The binder covers a patch of the target with two characters. One part is greasy, lined with tryptophan, methionine, proline and alanine side chains; the other is a more polar helix face carrying aspartate, serine, histidine and threonine, with an arginine nearby. The target is protein 6016_t:CDS:1 from Mucoromycota, a group of fungi, and the sequence shown may be one domain of it.

Target sequence: MSICEFENYHGFYVPKEGATKGVIVVQEWWGLNDNIKDLARQVADRGFHAIAPDLYHGKTAKTVDEASHLMTGLDWDDALNMIGAAARFLKANGALKATYQQNGVVGYCMGGAVSIAAAARVPEIDAAAPFYGIPPASIADPATIRIPLQLHFGAKDEVPMSSPKAVEKLEETLKSSNVEYELHIYDAGHAFMNKTRPEAYHQASAELAFERVITFFTQKL

The binder is a 63-residue minibinder.

Starting binder sequence: MLVYMFKNSDGYVYLVYKIGDDTYLAAIFDPDYDDDDYDPEYASDVYELNEKQLEILLWFGFL

Nothing here is measured: structures and effects alike are computed, each effect being judged by how well a structure prediction model rates the interface.

At the start, the binder's strands face the polar helix. Its Y12, Y14, I28, S44, D45 and Y47 meet target residues V64, D65, S68, H69 and T72, while D10 forms a salt bridge with target R197. The binder's helix and C-terminal tail cover the greasy part: I56, W59, F60 and L63 reach target residues that include W29, M71, W76, P136 and M161. Each mutant below is built on the current lead, which at first is this starting design.

## Mutant 1: D45A/F60Y/F62M/L63I

Problem: D45 is on strand 4, F60 on the helix, and F62 and L63 in the tail. What happens when all four change, with F60 gaining a hydroxyl and L63 only changing shape?

Solution: The mutant is predicted to be strongly deleterious, so the starting design stays the current lead. D45 had a hydrogen bond to target H69; A45 only touches target D65. Y60 keeps target M71, W76, A113 and M161 but loses P136. M62 swaps target P160 for W29. L63 lay against target W29, C109, V159, M161 and H190, whereas I63 has just a faint contact with P160. The lost greasy contact in the tail may contribute, but four mutations together cannot be separated.

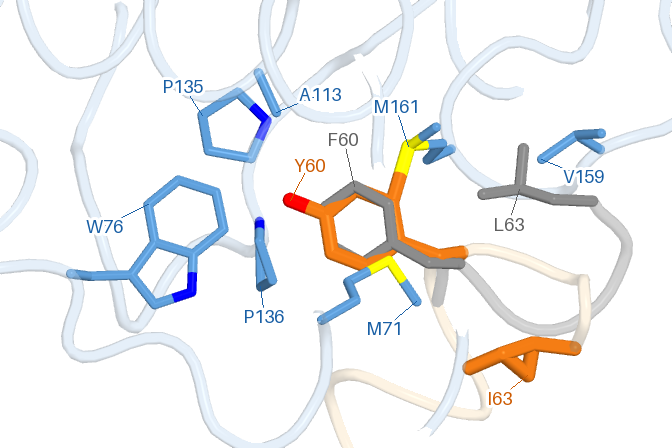
Close-up of F60Y and L63I, with old side chains gray, new ones orange, and target residues M71, W76, A113, P135, P136, V159 and M161 blue. Throughout, dashed lines are the polar contacts of just the one model drawn; a bond that most other predictions lack is treated as absent in the text.

## Mutant 2: Y47F

Problem: Y47 is on strand 4, facing the polar helix. Phenylalanine keeps the ring and drops the hydroxyl. Is that hydroxyl worth having?

Solution: Y47F is predicted to be beneficial and becomes the current lead. Y47 touched target H69 and hydrogen-bonded to T72. F47 gives up that bond, keeps H69 and adds S68. Nearby, binder L49 and Q53 now touch target T72, and the Q53 side chain bonds to the T72 backbone; Y14 loses S68. Perhaps the less polar ring suits this contact better, with neighbors taking over at T72.

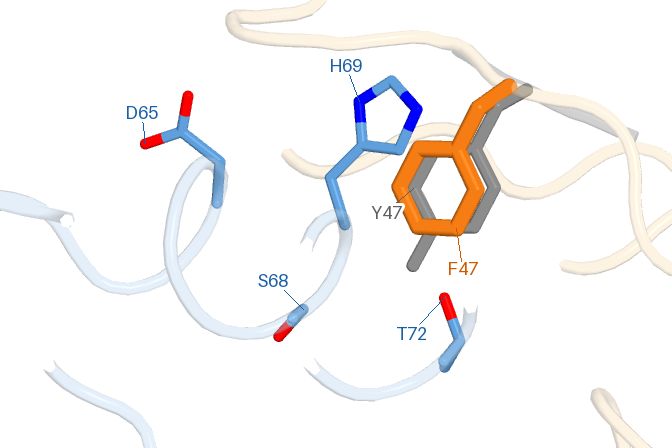
Close-up of Y47F, with target residues D65, S68, H69 and T72.

## Mutant 3: D10Y/F47Y/W59H/L63Q

Problem: This mutant restores the tyrosine at 47, and also changes D10 in a loop, W59 on the helix and L63 in the tail. Do the four add up to a gain or a loss?

Solution: Together they are predicted to be neutral, and the current lead is kept. Y10 trades the salt bridge with target R197 for contact with W30, V64 and R197. Y47 recovers its hydrogen bond to T72. H59 keeps the side-chain bond to the I134 backbone and touches target P135, P136 and M161, but loses contact with I134 and P160 and the backbone bond to M161. Q63 keeps only target W29 and C109. Gains and losses may cancel, though the contacts cannot show which matter.

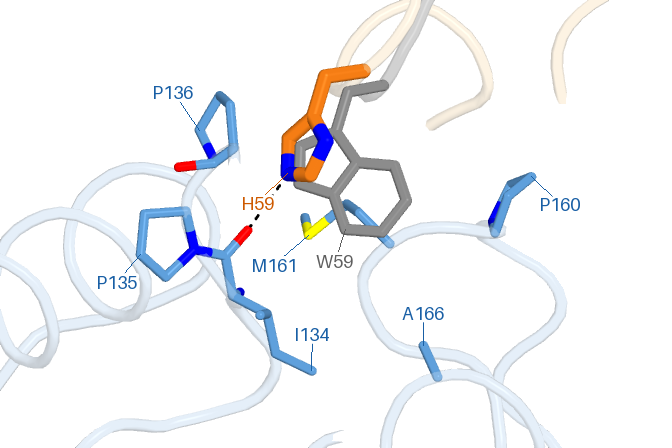
Close-up of W59H, with target residues I134, P135, P136, P160, M161 and A166.

## Mutant 4: I28R

Problem: I28 sits on strand 3 near the acidic target residue D65. Does a positive charge help here?

Solution: I28R is predicted to be strongly deleterious, and the current lead is unchanged. The expected attraction does appear: I28 only touched target D65, while R28 touches it and forms a salt bridge. Yet binder S44 loses D65 and F47 loses S68. Those small losses do not obviously explain so large a drop, so the cause remains open.

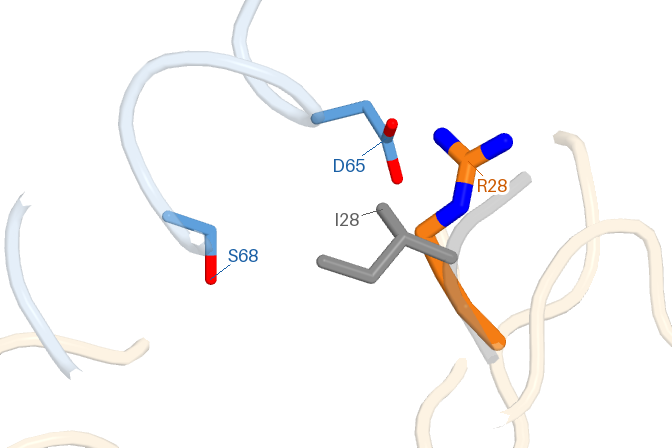
Close-up of I28R, with target residues D65 and S68.

## Mutant 5: E55Q

Problem: E55 is on the binder's helix. Glutamine is nearly the same size but has no charge. Does the charge matter?

Solution: The mutation is predicted to be deleterious, so E55 stays in the current lead. E55 rested on target P136 and hydrogen-bonded to S138; Q55 holds no steady contact with the target. Binder I56 also loses W76 and I139, while Y14 gains V64. Losing the charge probably weakens the polar link to S138.

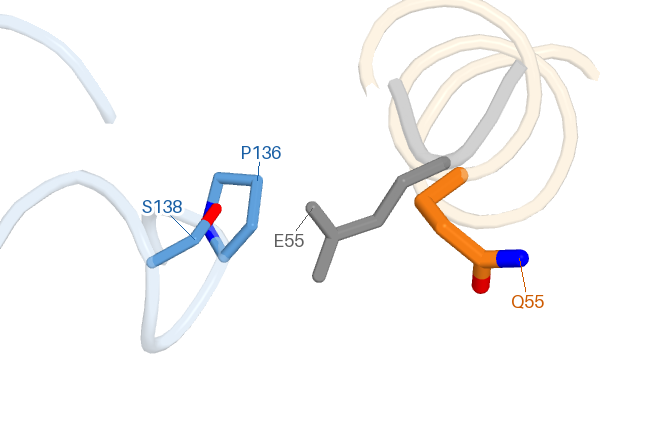
Close-up of E55Q, with target residues P136 and S138.

## Mutant 6: D10Q/L57I/F60W/L63F

Problem: Here D10 loses its charge, L57 on the helix changes shape, and F60 and L63 both become larger. Can the greasy part of the target take more bulk?

Solution: This mutant is predicted to be strongly deleterious, and the current lead stands. Q10 loses the salt bridge and makes only slight contact with target V64 and R197. I57 keeps T72. W60 gains target W29 and C109 but gives up W76, A113 and P136, and F63 is left with V159 alone. The extra bulk at 60 and 63 may fit poorly, although the four mutations are not tested apart.

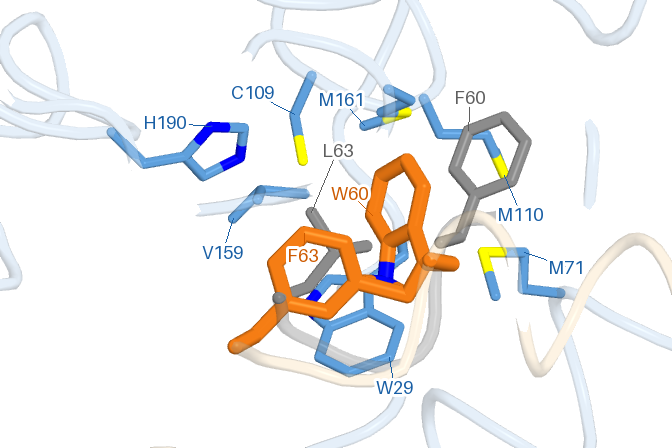
Close-up of F60W and L63F, with target residues W29, M71, C109, M110, V159, M161 and H190.

## Mutant 7: D45N/F47W/E55Q/L57R

Problem: Two acidic residues become neutral, F47 grows into tryptophan, and L57 becomes a positively charged arginine. How does the interface respond?

Solution: It is predicted to be strongly deleterious, leaving the current lead in place. The model finds no trustworthy bound arrangement, so new contacts cannot be read. At risk are D45's contacts with target D65 and H69, F47's with S68 and H69, E55's with P136 and S138, and L57's with T72. E55Q alone is already predicted to be deleterious, but the larger drop here cannot be shared out.

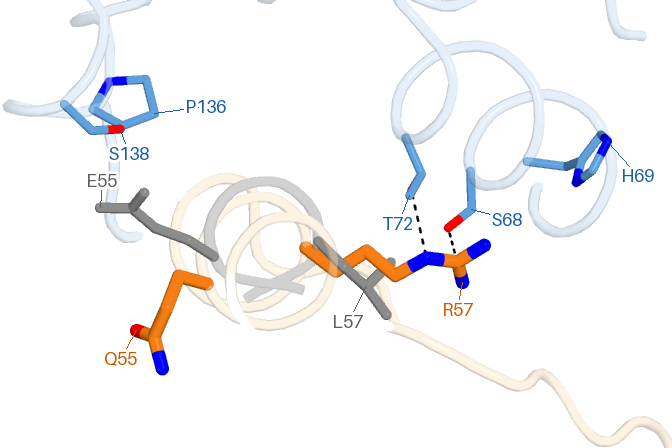
Close-up of L57R and E55Q, with target residues S68, H69, T72, P136 and S138.

## Mutant 8: W59V/L63I

Problem: W59, on the helix, shrinks to valine, while L63 in the tail becomes its isomer. Is a small greasy side chain enough at 59?

Solution: The pair is predicted to be deleterious, and the current lead does not change. W59 reached target I134, P135, P136, P160 and M161, with a side-chain bond to the I134 backbone; V59 touches only M161. I63 keeps target W29, V159 and H190 but loses C109 and M161. Valine's small size and lack of a polar group probably hurt, though L63I may share the blame.

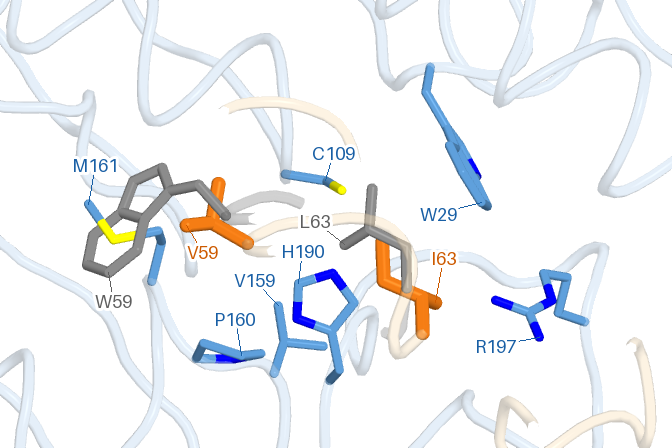
Close-up of W59V and L63I, with target residues W29, C109, V159, P160, M161, H190 and R197.

## Mutant 9: S44H

Problem: S44 is a small polar residue on strand 4, beside target D65. Would a larger histidine hold on better?

Solution: S44H is predicted to be deleterious, so serine remains in the current lead. S44 rested against D65, but H44 scarcely reaches it. Binder D45 also loses its hydrogen bond to target H69, I56 swaps I139 for T72, and W59 loses I134. Histidine may simply be too large for this spot.

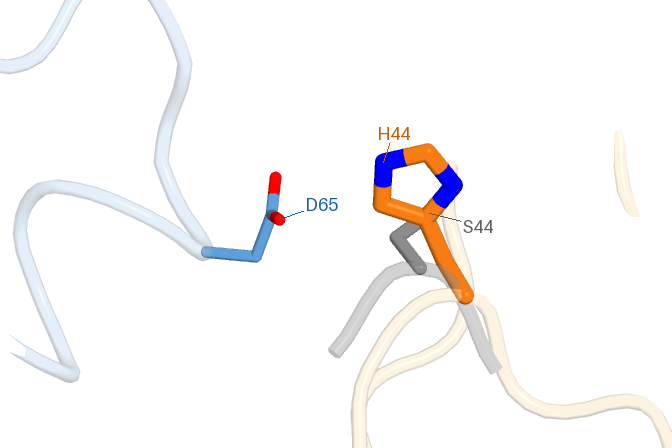
Close-up of S44H, with target residue D65.

## Mutant 10: I56M/W59H/F62Y/L63M

Problem: Four residues at the binder's C-terminal end change at once: flexible methionines at 56 and 63, histidine at 59 and tyrosine at 62. Does the greasy part of the target accept them?

Solution: The set is predicted to be beneficial, and all four mutations enter the current lead. M56 keeps target W76, P136 and I139 but loses M71. H59 keeps the bond to the I134 backbone and its contact with P135, P136 and M161, while losing I134, P160 and the backbone bond to M161. Y62 stays on P160, and M63 keeps all its old partners except H190. Binder Y14 regains S68. The contacts shrink overall, so they do not explain the gain, and no single mutation can claim it.

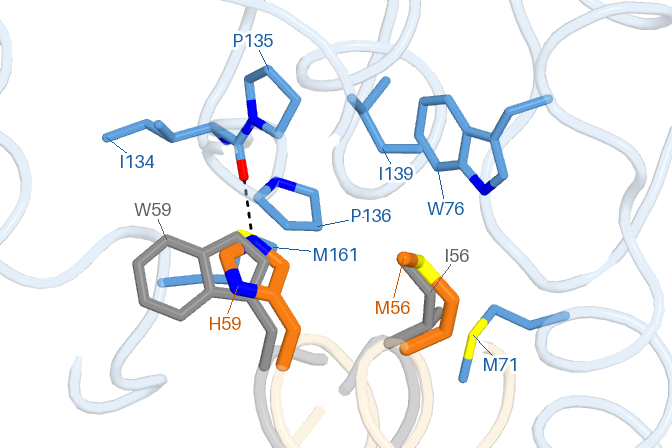
Close-up of W59H and I56M, with target residues M71, W76, I134, P135, P136, I139 and M161.

## Mutant 11: S44G

Problem: Glycine removes the side chain at 44 on strand 4. Does this position need one?

Solution: The mutation is predicted to be deleterious, and the current lead keeps S44. Serine's contact with target D65 fades almost to nothing, and binder Y14 loses S68. Glycine offers no polar side chain to meet D65, which probably accounts for some of the loss.

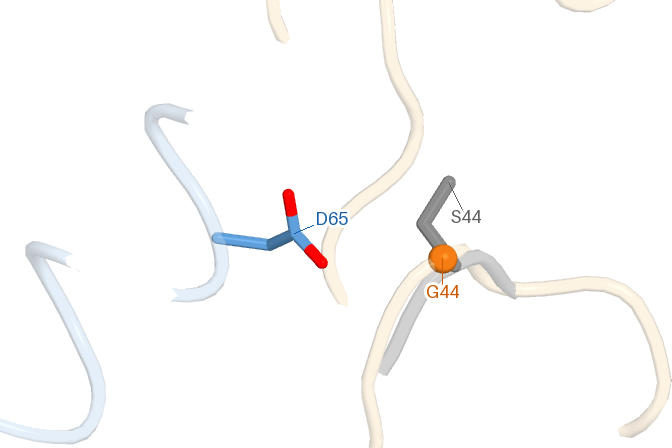
Close-up of S44G, with target residue D65.

## Mutant 12: D10H/D45L

Problem: Both mutations remove a negative charge, one in the loop near target R197 and one on strand 4 near target D65. Is that a good trade?

Solution: The pair is predicted to be beneficial and joins the current lead. H10 replaces the salt bridge with a hydrogen bond to R197 and adds V64. D45 sat close to D65, a like charge, and bonded to H69; L45 touches both residues without the charge. Binder Y12 gains D65, and S44 now hydrogen-bonds to it. Relief of repulsion at D65 is a likely factor, but the two mutations are not tested separately.

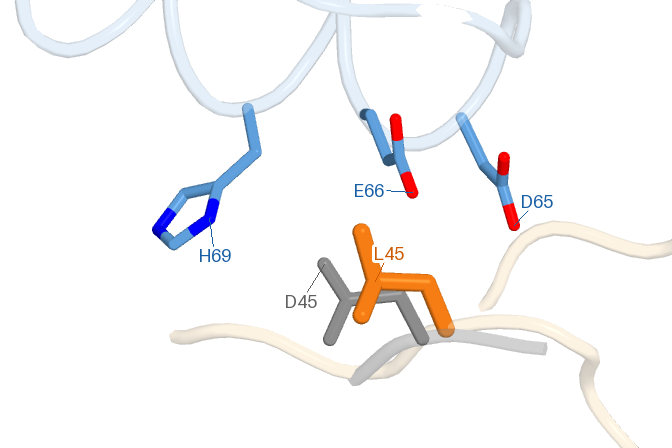
Close-up of D45L, with target residues D65, E66 and H69.

## Mutant 13: Y14L/F60W

Problem: Y14, on strand 2, loses its ring and hydroxyl, while F60 on the helix grows into tryptophan. Can the interface absorb both?

Solution: The double mutant is predicted to be strongly deleterious; the current lead holds. No reliable bound arrangement emerges. Y14 touched target S68 and hydrogen-bonded to it, which leucine's side chain cannot do. F60 lay against target M71, W76, A113, P136 and M161. How much each mutation costs is unknown.

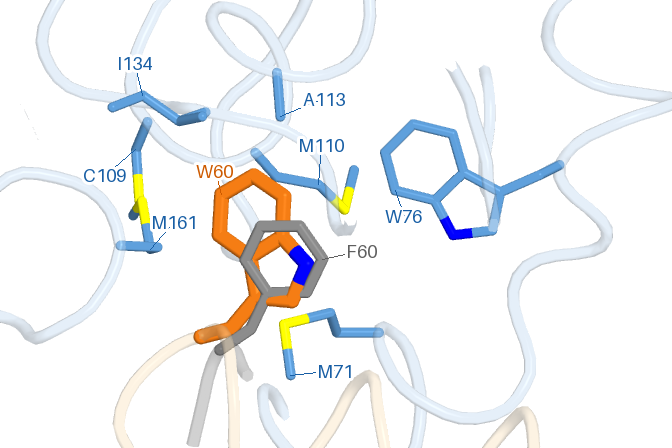
Close-up of F60W, with target residues M71, W76, C109, M110, A113, I134 and M161.

## Mutant 14: E55H/L57F

Problem: On the helix, E55 becomes histidine and L57 becomes the bulkier phenylalanine. Do these rings find a place?

Solution: The mutant is predicted to be strongly deleterious, and the current lead remains. H55 touches target P136 but loses E55's hydrogen bond to S138. F57 still meets T72, as L57 did. Binder F47 gains T72, whereas Y14 loses S68 and H59 loses P135. The missing bond to S138 may matter, but the pair cannot be split.

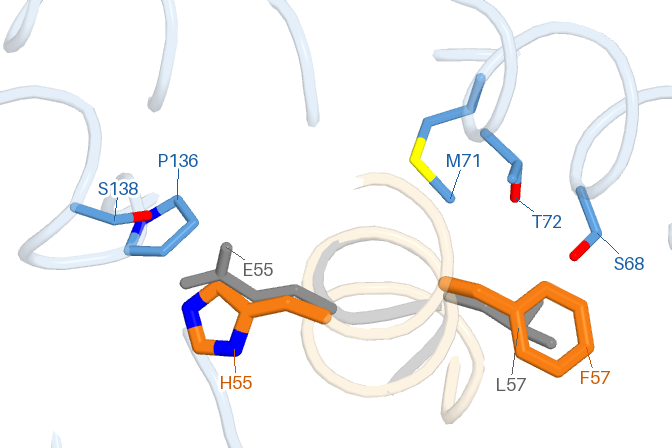
Close-up of L57F and E55H, with target residues S68, M71, T72, P136 and S138.

## Mutant 15: H59D

Problem: H59 faces target prolines from the binder's helix. Could a short, negatively charged side chain replace it?

Solution: H59D is predicted to be strongly deleterious, so H59 stays in the current lead. The side-chain bond to the I134 backbone disappears, as does contact with P135 and P136. D59 keeps M161 and gains a backbone-to-backbone bond with it. Binder M56 trades I139 for M71 and T72, and M63 loses M161. A charge is probably a poor match for the prolines.

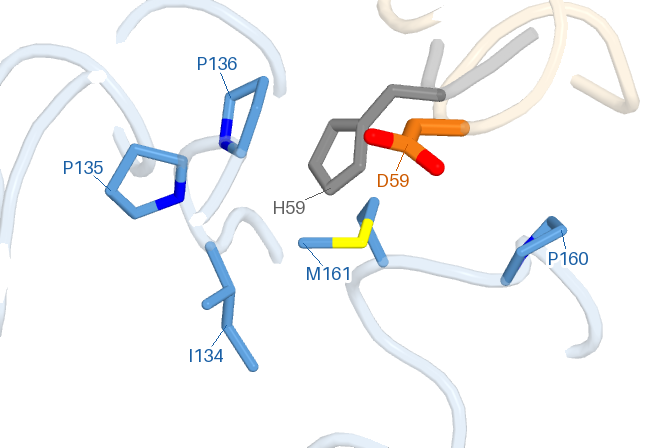
Close-up of H59D, with target residues I134, P135, P136, P160 and M161.

## Mutant 16: L57K

Problem: L57, on the helix, touches target T72. Can a long, positively charged lysine do the same job?

Solution: The mutation is predicted to be strongly deleterious and is not carried into the current lead. The bound arrangement is no longer modelled reliably, so K57's contacts are unknown. Putting a charge where a greasy side chain sat is the likely problem.

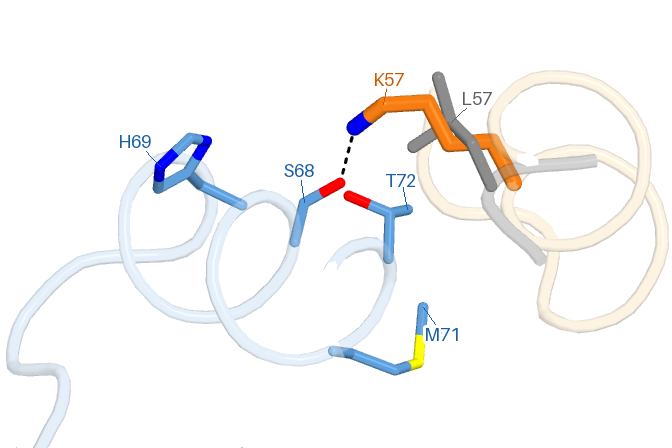
Close-up of L57K, with target residues S68, H69, M71 and T72.

## Mutant 17: Y12E/L49D/Q53M/M56L

Problem: Strands 2 and 4 each gain an acidic residue, while Q53 and M56 on the helix become methionine and leucine. What does the interface make of them?

Solution: Together they are predicted to be strongly deleterious, and the current lead is untouched. Again no dependable arrangement is found. Y12 touched target V64 and D65, L49 and Q53 touched T72, and M56 touched W76, P136 and I139. An acid at 12 would probably be repelled by D65, but the share of each mutation is unknown.

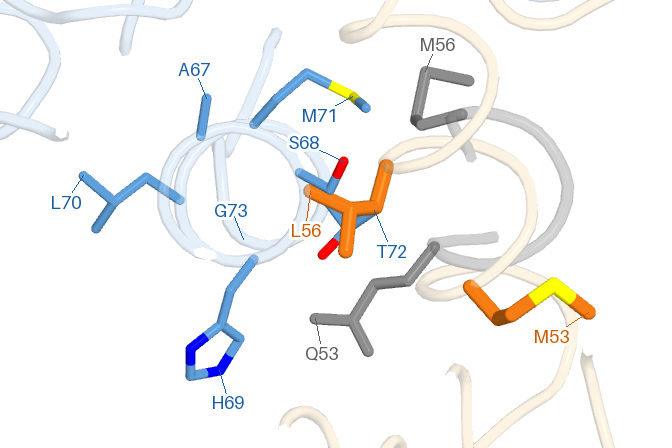
Close-up of M56L and Q53M, laid onto the earlier design's pose, with target residues A67, S68, H69, L70, M71, T72 and G73.

## The best design

The overall best is the lead set by D10H/D45L, which also carries Y47F and I56M/W59H/F62Y/L63M. It is predicted to be far better than the starting design, with a confidently modelled interface.

Final binder sequence: MLVYMFKNSHGYVYLVYKIGDDTYLAAIFDPDYDDDDYDPEYASLVFELNEKQLEMLLHFGYM

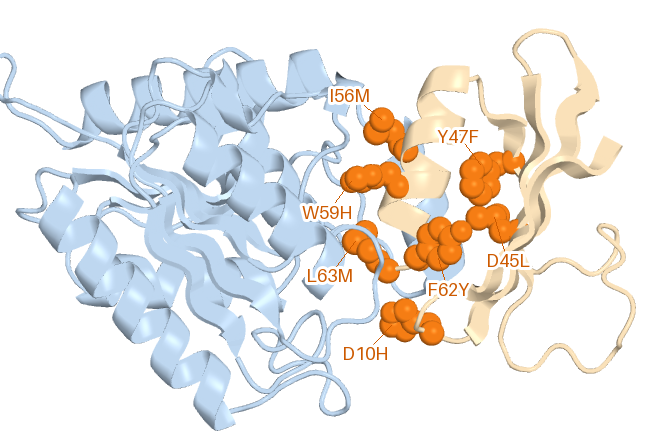
The whole final complex, with the target pale blue, the binder pale orange, and side chains that differ from the start shown as orange spheres.

## What this target wants from a binder

Facing the target's polar helix, the predictions favor phenylalanine over tyrosine at binder 47 and small, polar serine at 44, where both histidine and glycine are deleterious. Isoleucine is preferred at 28, since arginine fails despite its salt bridge to D65. Leucine at 45 and histidine at 10 arrive together in a beneficial pair, so neither is proven alone. Keeping Y14, which bonds to S68, looks prudent, though it was changed only alongside F60.

Toward the greasy part, the predictions favor glutamate at 55, linked to S138, and leucine at 57, where lysine is strongly deleterious. Position 59 needs a side chain that can bond to the I134 backbone and lie against the prolines: histidine serves, and aspartate does not. Phenylalanine at 60 is the safest choice, since every mutant that alters it does badly, though always with other mutations. Methionines at 56 and 63 and tyrosine at 62 come with a beneficial set, their separate worth unknown.

What to avoid is charge placed in greasy contacts, and probably more negative charge near D65. A new salt bridge or a longer list of contacts is no guarantee of a better prediction.